User: How does a small helical protein grip a surface where greasy side chains lie beside charged arginines? My target is a PAS domain-containing protein from Hyphomicrobiales.

Target: MEGMFRDARLAHLFDYWRERRGNRPAPARRNIRPMEIPSILSIIHLIDVYENPLAFRHRLIGSEIIEALGRDVTGKWVDEEIYGEMAGEVFDGLAAVAWEMRPYRRLSRLDWIARPWLAMESLEMPLLDDDGRVNMILVGSSHFTVGADWGVARRLSWPITV

Starting minibinder, 64 residues: MMSYEEFMDELDELIWKYELQGNDGNLTEKERKRFKKLLKIYREILKKYGKKNEFIDEIYEKIQ

Predicted starting complex, target first:
């Protein structure tokens, strides 16, 4: 697992999520305790999952993510207002986590918000309610500078087998 | 009376709010007051069992 992620903090977050999952498809929301992962809280954000219709809302956003986006989106929905042309892909990615109940790793370049020198590695993982449905997505996001020759111009995604 | 599980859920939520978006800026005055109370209680619980948590202690000192 450590070799999978560019940022060791994402490997730490994934190992923690997996440990708290045990033999279930994913951990319950209450199994994830901030006092157990204090060193990585700044890269975490939490997304609430709503049904009928399917929708996602930013519950809490870590400081590194606010800096990268240039705005605090806490309390706001995942939609075109926040993500512009990428809204569909972001929504579909979160939907995949919720429906498939498995983590995804993603790599993307932030050229769509006029920051082509900035890339993001993200890890998106389901959390369950008491009924076994995904009601929250635990996200870690790491941002780093890239040169003009970095080959990822868009978004790449990989499911993680757990 | 609040269960230990309910207590820890509320404490966790306030820690998330406090830490993710810049400390005091994420909490209302009411939430800040509640957070101080829950932190104090949790520190007393740990002390009864001969334990400490540096992360919790740092937050408690900072939020005073």
């Amino acid at each position: 697992m450590e070799g999978m992620f560019r940022d060791a903090r994402l490997a730490h977050l994934f190992d923690y999520w997996r440990e708290r999952r045990g033999n279930r498809p994913a951990p319950a929301r209450r199994n994830i305790r901030p006092m157990e992962i204090p060193s990585i809280l700044s890269i975490i954000h939490l997304i609430d999952v709503y049904e009928n219709p399917l929708a996602f809302r930013h519950r809490l956003i870590g400081s590194e993510i606010i800096e990268a986006l240039g705005r605090d989106v806490t309390g706001k929905w995942v939609d075109e207002e926040i993500y512009g042309e990428m809204a569909g892909e972001v929504f579909d990615g979160l939907a995949a986590v919720a429906w498939e109940m498995r983590p995804y790793r993603r790599l993307s370049r932030l050229d769509w918000i006029a920051r082509p020198w900035l890339a993001m590695e993200s890890l998106e993982m389901p959390l369950l309610d008491d009924d076994g449905r995904v009601n929250m997505i635990l996200v870690g996001s790491s941002h780093f500078t890239v040169g003009a020759d970095w080959g990822v111009a868009r978004r790449l995604s990989w499911p993680i087998t757990v | 009376m609040m269960s230990y599980e309910e207590f820890m859920d509320e404490l966790d939520e306030l820690i998330w709010k406090y830490e993710l978006q810049g400390n005091d800026g994420n909490l209302t005055e009411k939430e800040r007051k509640r957070f101080k109370k829950l932190l104090k209680i949790y520190r007393e619980i740990l002390k009864k069992y001969g334990k400490k948590n540096e992360f919790i202690d740092e937050i408690y000192e900072k939020i005073q």

Advisor: It has to cover the nonpolar patch without leaving buried charges unpartnered. Here the binder's first helix lies across target Arg33, Pro34, Leu41 and Arg59, the following loop reaches Leu60 and Ile61, and the other two helices meet Met35. All structures and binding effects here are computed, and only experiments could confirm them.

User: What happens with I15T, Q21F and F55M together? Binder Ile15 rests on target Pro34, Gln21 hydrogen-bonds to target Thr74, and Phe55 covers target Met35, Pro38 and Leu41.

Advisor: Predicted affinity is lower. Thr15 keeps its contact, Phe21 loses the hydrogen bond, and Met55 trades target Leu41 for Pro34. Any of the three mutations could be responsible.

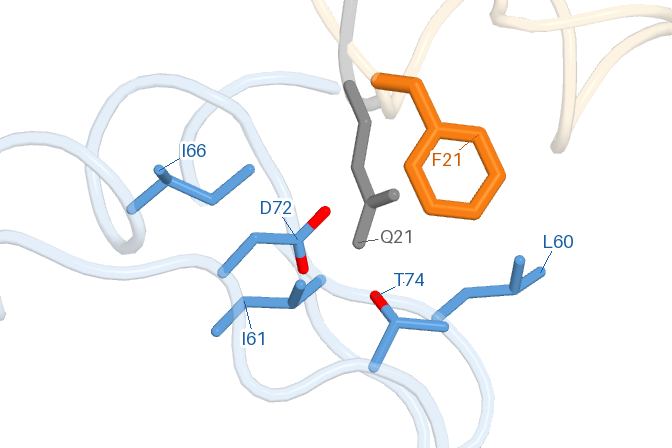
Q21F near target Asp72 and Thr74, with the old side chain gray, the new one orange and target residues blue. Each close-up shows one of several predicted models, with close polar atoms joined by dashes; the discussion ignores those that don't recur across predictions.

User: And M8Y, Q21M and Y42W? Binder Met8 lies against target Arg33, Gln21 against Thr74, and Tyr42 against Met35.

Advisor: This mutant also has lower predicted affinity than the start. Its placement is too uncertain to read contacts from, so crowding by the larger rings is only a guess.

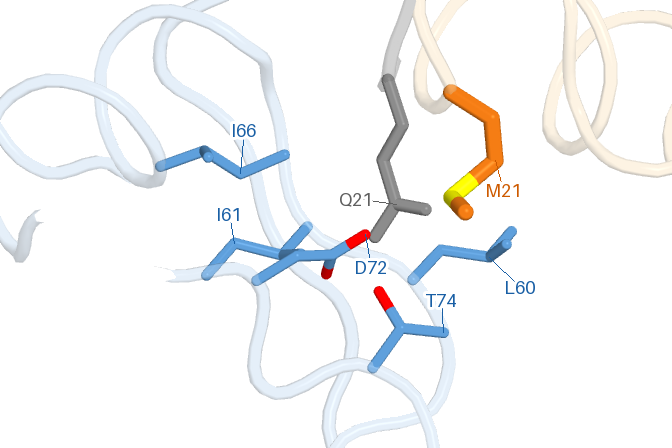
Q21M with target Leu60, Ile61 and Thr74.

User: What about Q21G alone, removing the loop side chain that bonds to target Thr74?

Advisor: Predicted affinity is higher, making this the best design so far. Gly21 has no lasting target contact, so the hydrogen bond seems dispensable. Glycine may let the loop settle into a shape that larger residues discourage.

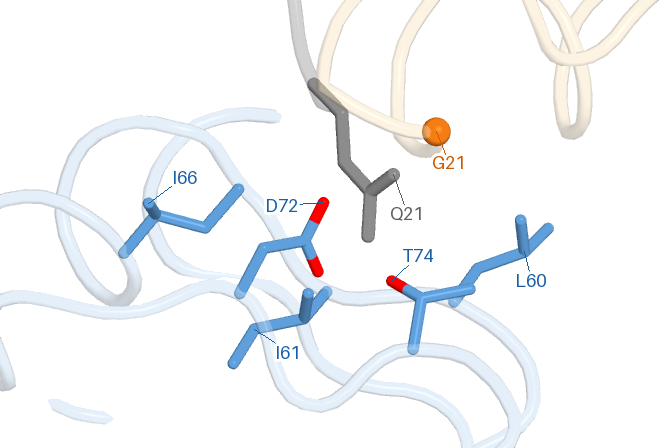
Q21G with target Ile61, Asp72 and Thr74.

User: Suppose we add D9E, D12N and Y42A. Binder Asp9 and Asp12 form salt bridges with target Arg30 and Arg33 respectively, and Tyr42 touches target Met35.

Advisor: Predicted affinity is much lower, and the complex cannot be modelled reliably. Neutralizing Asp12 and removing the Tyr42 ring are both plausible causes, but this mutant cannot separate them.

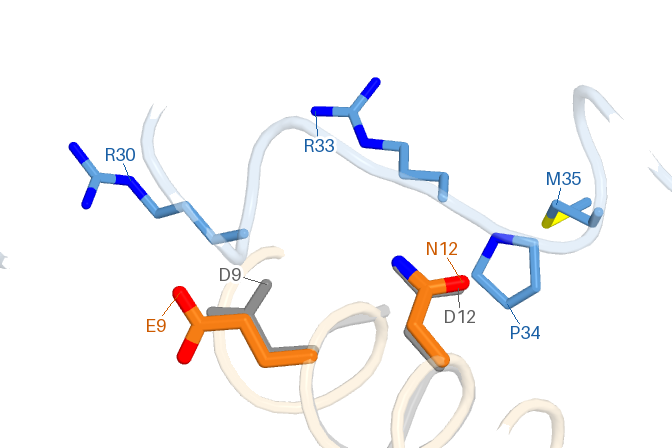
D12N and D9E beside target Arg30, Arg33 and Pro34.

User: How does E13Q fare? Binder Glu13, in the first helix, pairs with target Arg59.

Advisor: It gives far lower predicted affinity, with no dependable binding geometry. Glutamine is nearly the same size as glutamate but neutral, which suggests that the charge matters.

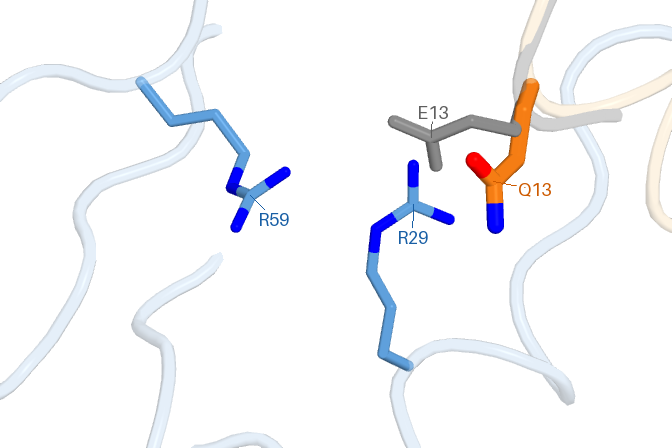
E13Q with target Arg29 and Arg59.

User: What does K17M do, one helical turn along, where the lysine only grazes target Leu60?

Advisor: Predicted affinity is higher, and Met17 is carried forward with Gly21. Its own contact stays light, but binder Gly21 gains a backbone hydrogen bond to target Ile61. Removing a positive charge beside a leucine may help the loop sit closer.

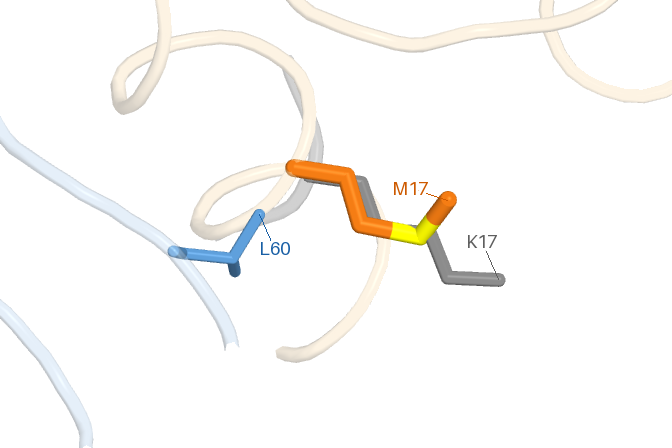
K17M beside target Leu60.

User: And L27V? Binder Leu27 sits in the loop and has no regular contact with the target.

Advisor: The result is much lower predicted affinity. Val27 makes no steady contact either, so the interface doesn't explain it. Leucine may support the loop from within the binder.

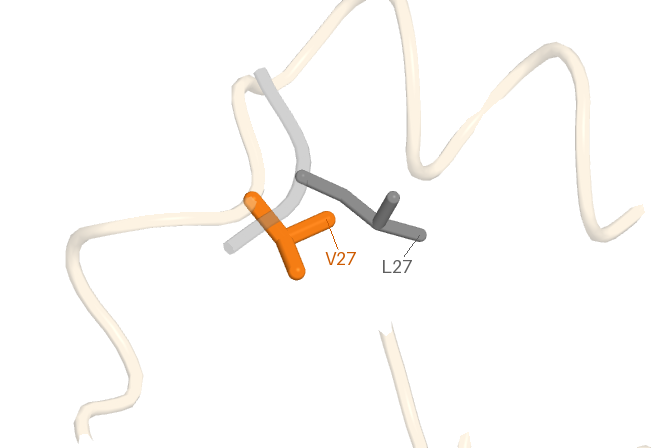
L27V, with no target residue close enough to draw.

User: What about L11V, in the first helix, where the leucine leans on target Met35?

Advisor: Predicted affinity is lower than for the best design so far. Val11 hardly reaches that methionine, although binder Ile15 now meets it. Valine's shorter reach and weaker preference for helices may both count.

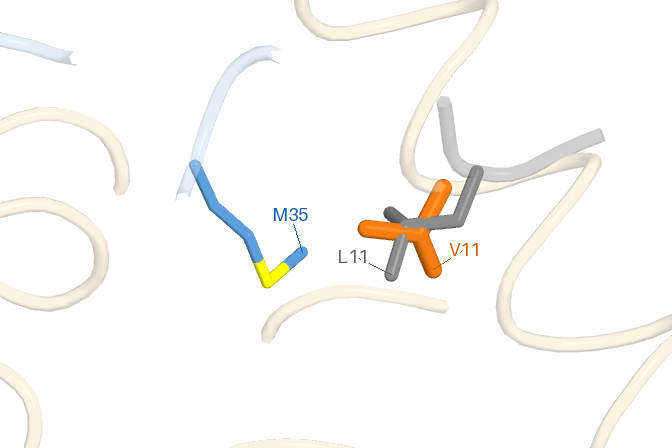
L11V next to target Met35.

User: Binder Tyr42 also touches target Met35, from the second helix. How does Y42M compare?

Advisor: Its predicted affinity is far lower. Met42 keeps the contact, but binder Met8 shifts from target Met35 to Arg33, Asp9 loses its salt bridge, and Trp16 trades target Ile32 for Leu60. The ring may hold the helices in an arrangement that a flexible chain cannot.

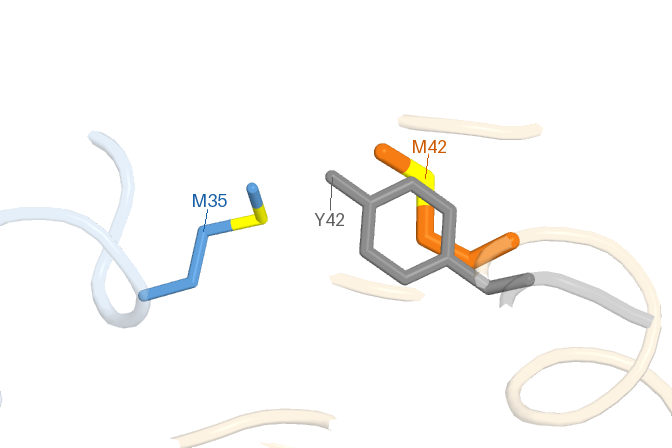
Y42M beside target Met35.

User: What if D9E is made alone, lengthening the acid that pairs with target Arg30?

Advisor: Predicted affinity is about the same, and Asp9 stays. Glu9 only brushes the arginine, and binder Glu5 loses its salt bridge to it too. These pairings at the edge of the site seem to contribute little.

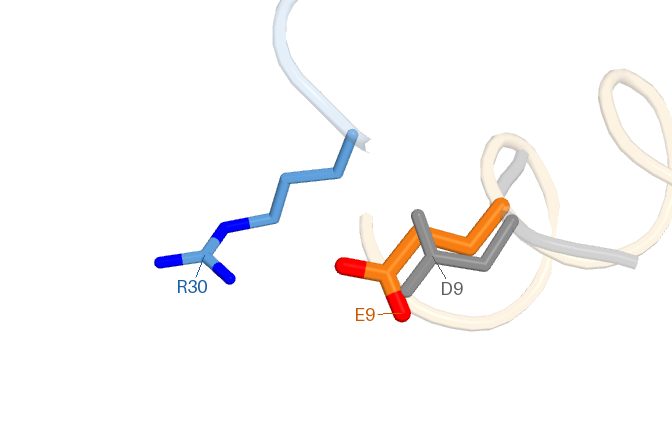
D9E with target Arg30.

User: And N53V? Binder Asn53, in the loop before the third helix, just skims target Met35.

Advisor: Predicted affinity ends up much lower, with no trustworthy placement. So light a contact hardly explains that. Asparagine often stabilizes turns and helix starts, a role valine would fill poorly.

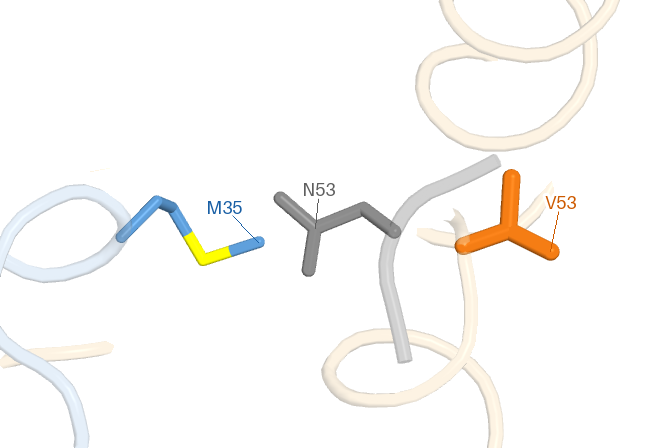
N53V near target Met35.

User: Consider D9E, L20V and F55Q. Binder Asp9 pairs with target Arg30, Leu20 nestles against target Ile44, Leu60, Ile61 and Gly62, and Phe55 covers target Met35, Pro38 and Leu41.

Advisor: Together they give far lower predicted affinity and an uncertain complex. D9E alone changes little, so suspicion falls on shortening Leu20, making position 55 polar, or both.

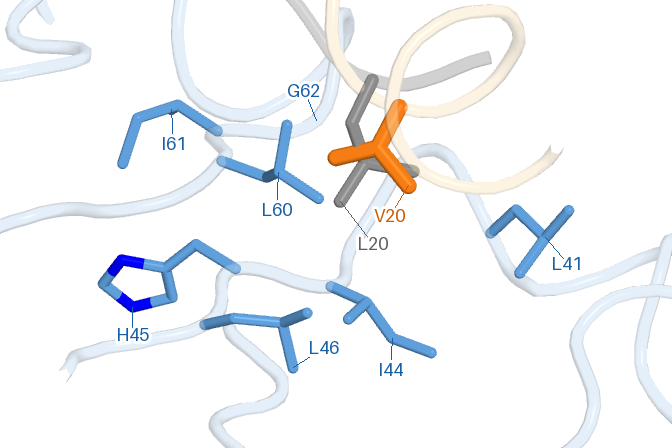
L20V among target Leu41, Ile44, Leu60 and Ile61.

User: What about D12E, I15T and F55Y? Binder Asp12 contacts target Arg33 and Pro34, Ile15 shares that proline, and Phe55 sits on its nonpolar patch.

Advisor: Predicted affinity is again much lower, and the binder's position is unresolved. The longer acid might misalign a salt bridge, or the new hydroxyls might suit greasy surroundings poorly. No single mutation can be blamed.

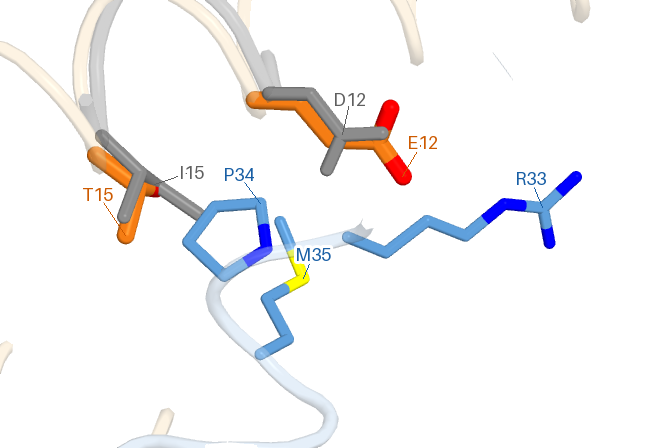
D12E and I15T with target Arg33, Pro34 and Met35.

User: And F55V by itself, replacing the third-helix ring over target Met35, Pro38 and Leu41?

Advisor: That one change leaves predicted affinity far lower, without a reliable model of the complex. Valine is nonpolar too, so this position probably needs the ring's size and shape as well.

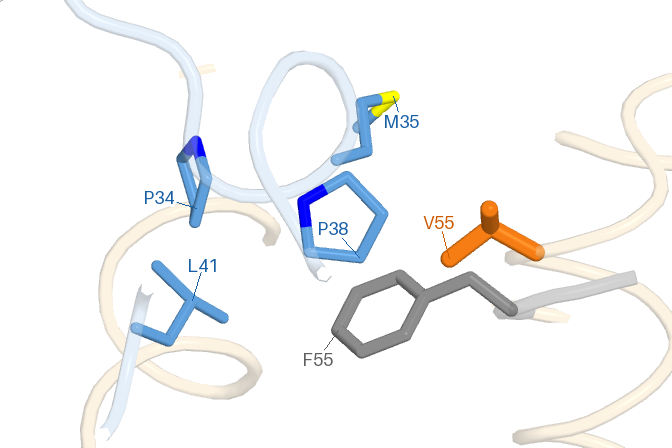
F55V with target Met35, Pro38 and Leu41.

User: How about E19S, G22V and G25A? Binder Glu19 lies against target Leu41, the Gly22 backbone hydrogen-bonds to target Asp72, and Gly25 has no steady partner.

Advisor: Predicted affinity is higher, and all three join the best design so far. Ser19 only grazes target Leu41, Val22 now rests on target Ile66, and Ala25 stays clear. Binder Asn26 also reaches target Leu60. Extra nonpolar contact and less charge beside a leucine could both help, though the credit cannot be divided.

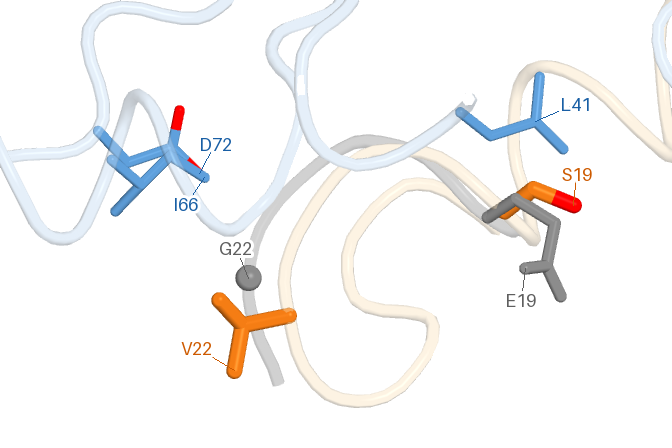
G22V and E19S with target Leu41, Ile66 and Asp72.

User: What does Y42M do in this new background, where the tyrosine still meets target Met35?

Advisor: Once more, predicted affinity is much lower, and this time the placement is uncertain. The altered loop apparently does not make up for losing the ring.

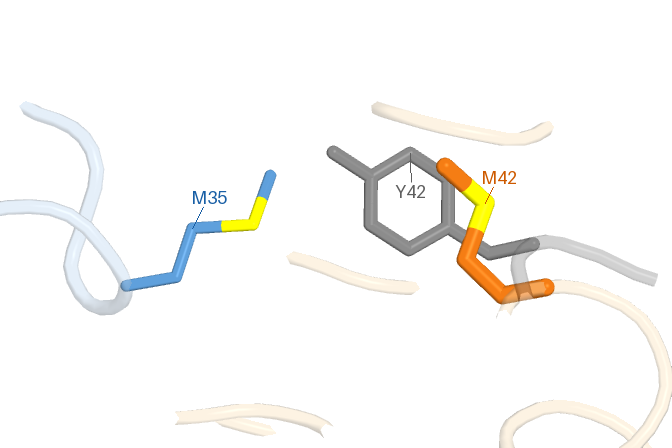
Y42M and target Met35.

User: And D24G, T28N and Y49K? Binder Asp24 and Thr28 are in the loop, Tyr49 is in the second helix, and none consistently touches the target.

Advisor: This mutant has higher predicted affinity and becomes the best design so far. The new residues also lack steady target contacts, so the reason is unclear. Loop shape or overall charge might be involved.

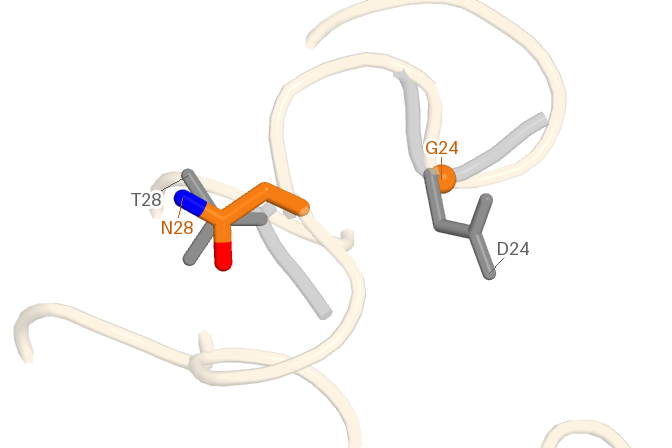
D24G and T28N, with no target residue near enough to draw.

User: Binder Glu13 now pairs with both target Arg29 and Arg59. What does E13Q do here?

Advisor: Predicted affinity is far lower. Gln13 hardly meets either arginine, and the loop loses its backbone bond to target Ile61 and its Asn26 contact with target Leu60. Binder Trp16 and Ser19 gain some packing, but that seems a poor substitute for the charge.

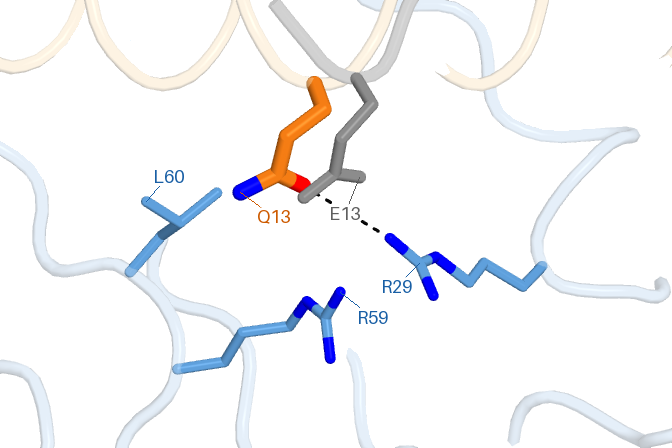
E13Q with target Arg29, Arg59 and Leu60.

User: What about L20F? Binder Leu20 fits among target Leu41, Ile44, Leu60, Ile61 and Gly62.

Advisor: With phenylalanine, predicted affinity is much lower. The ring keeps most of those neighbors but loses target Leu41, while target Leu60 gains binder Trp16 and loses Asn26. The hollow probably suits leucine's branched shape better than a larger, flat ring.

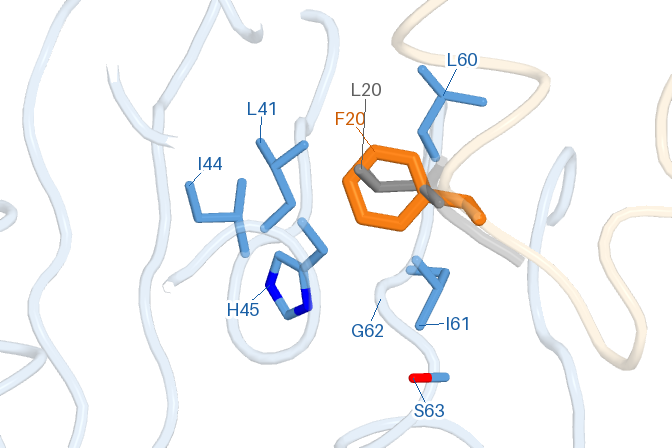
L20F among target Leu41, Ile44, Leu60 and Ile61.

User: Which design is best overall?

Advisor: The one combining K17M, E19S, Q21G, G22V, D24G, G25A, T28N and Y49K. Its predicted affinity is far higher than the starting design's, and its interface is modelled with confidence.

Final sequence: MMSYEEFMDELDELIWMYSLGVNGANLNEKERKRFKKLLKIYREILKKKGKKNEFIDEIYEKIQ

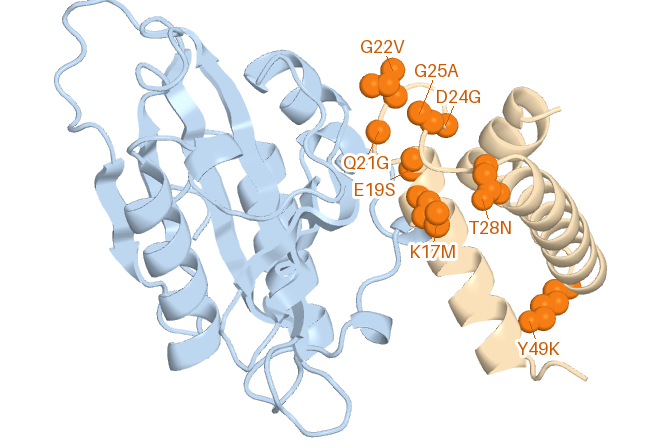
The whole final complex, with the target pale blue, the binder pale orange and the changed side chains as orange spheres.

User: So what does this target want from a binder?

Advisor: The predictions favor a closely fitted nonpolar center with an acid beside it. Binder Glu13 supplies that charge to target Arg29 and Arg59. Asp12 pairs with target Arg33, though it is never changed alone. Trp16, never varied, spans target Ile32, Pro34, Leu41, Ile44 and Leu46, with Leu20 filling the adjoining hollow. Around target Met35, the aromatic rings of binder Tyr42 and Phe55 are preferred.

Near the loop, the predictions favor methionine at binder position 17, by target Leu60, and glycine at 21, whose backbone bonds to target Ile61. Val22 adds contact with target Ile66, but its benefit is seen only alongside other mutations.

They argue against neutralizing binder Glu13, enlarging Leu20, removing either ring, or putting valine in place of Leu11, Leu27 or Asn53. Those last two have little or no target contact, so residues that may shape the binder deserve as much care as those on the interface.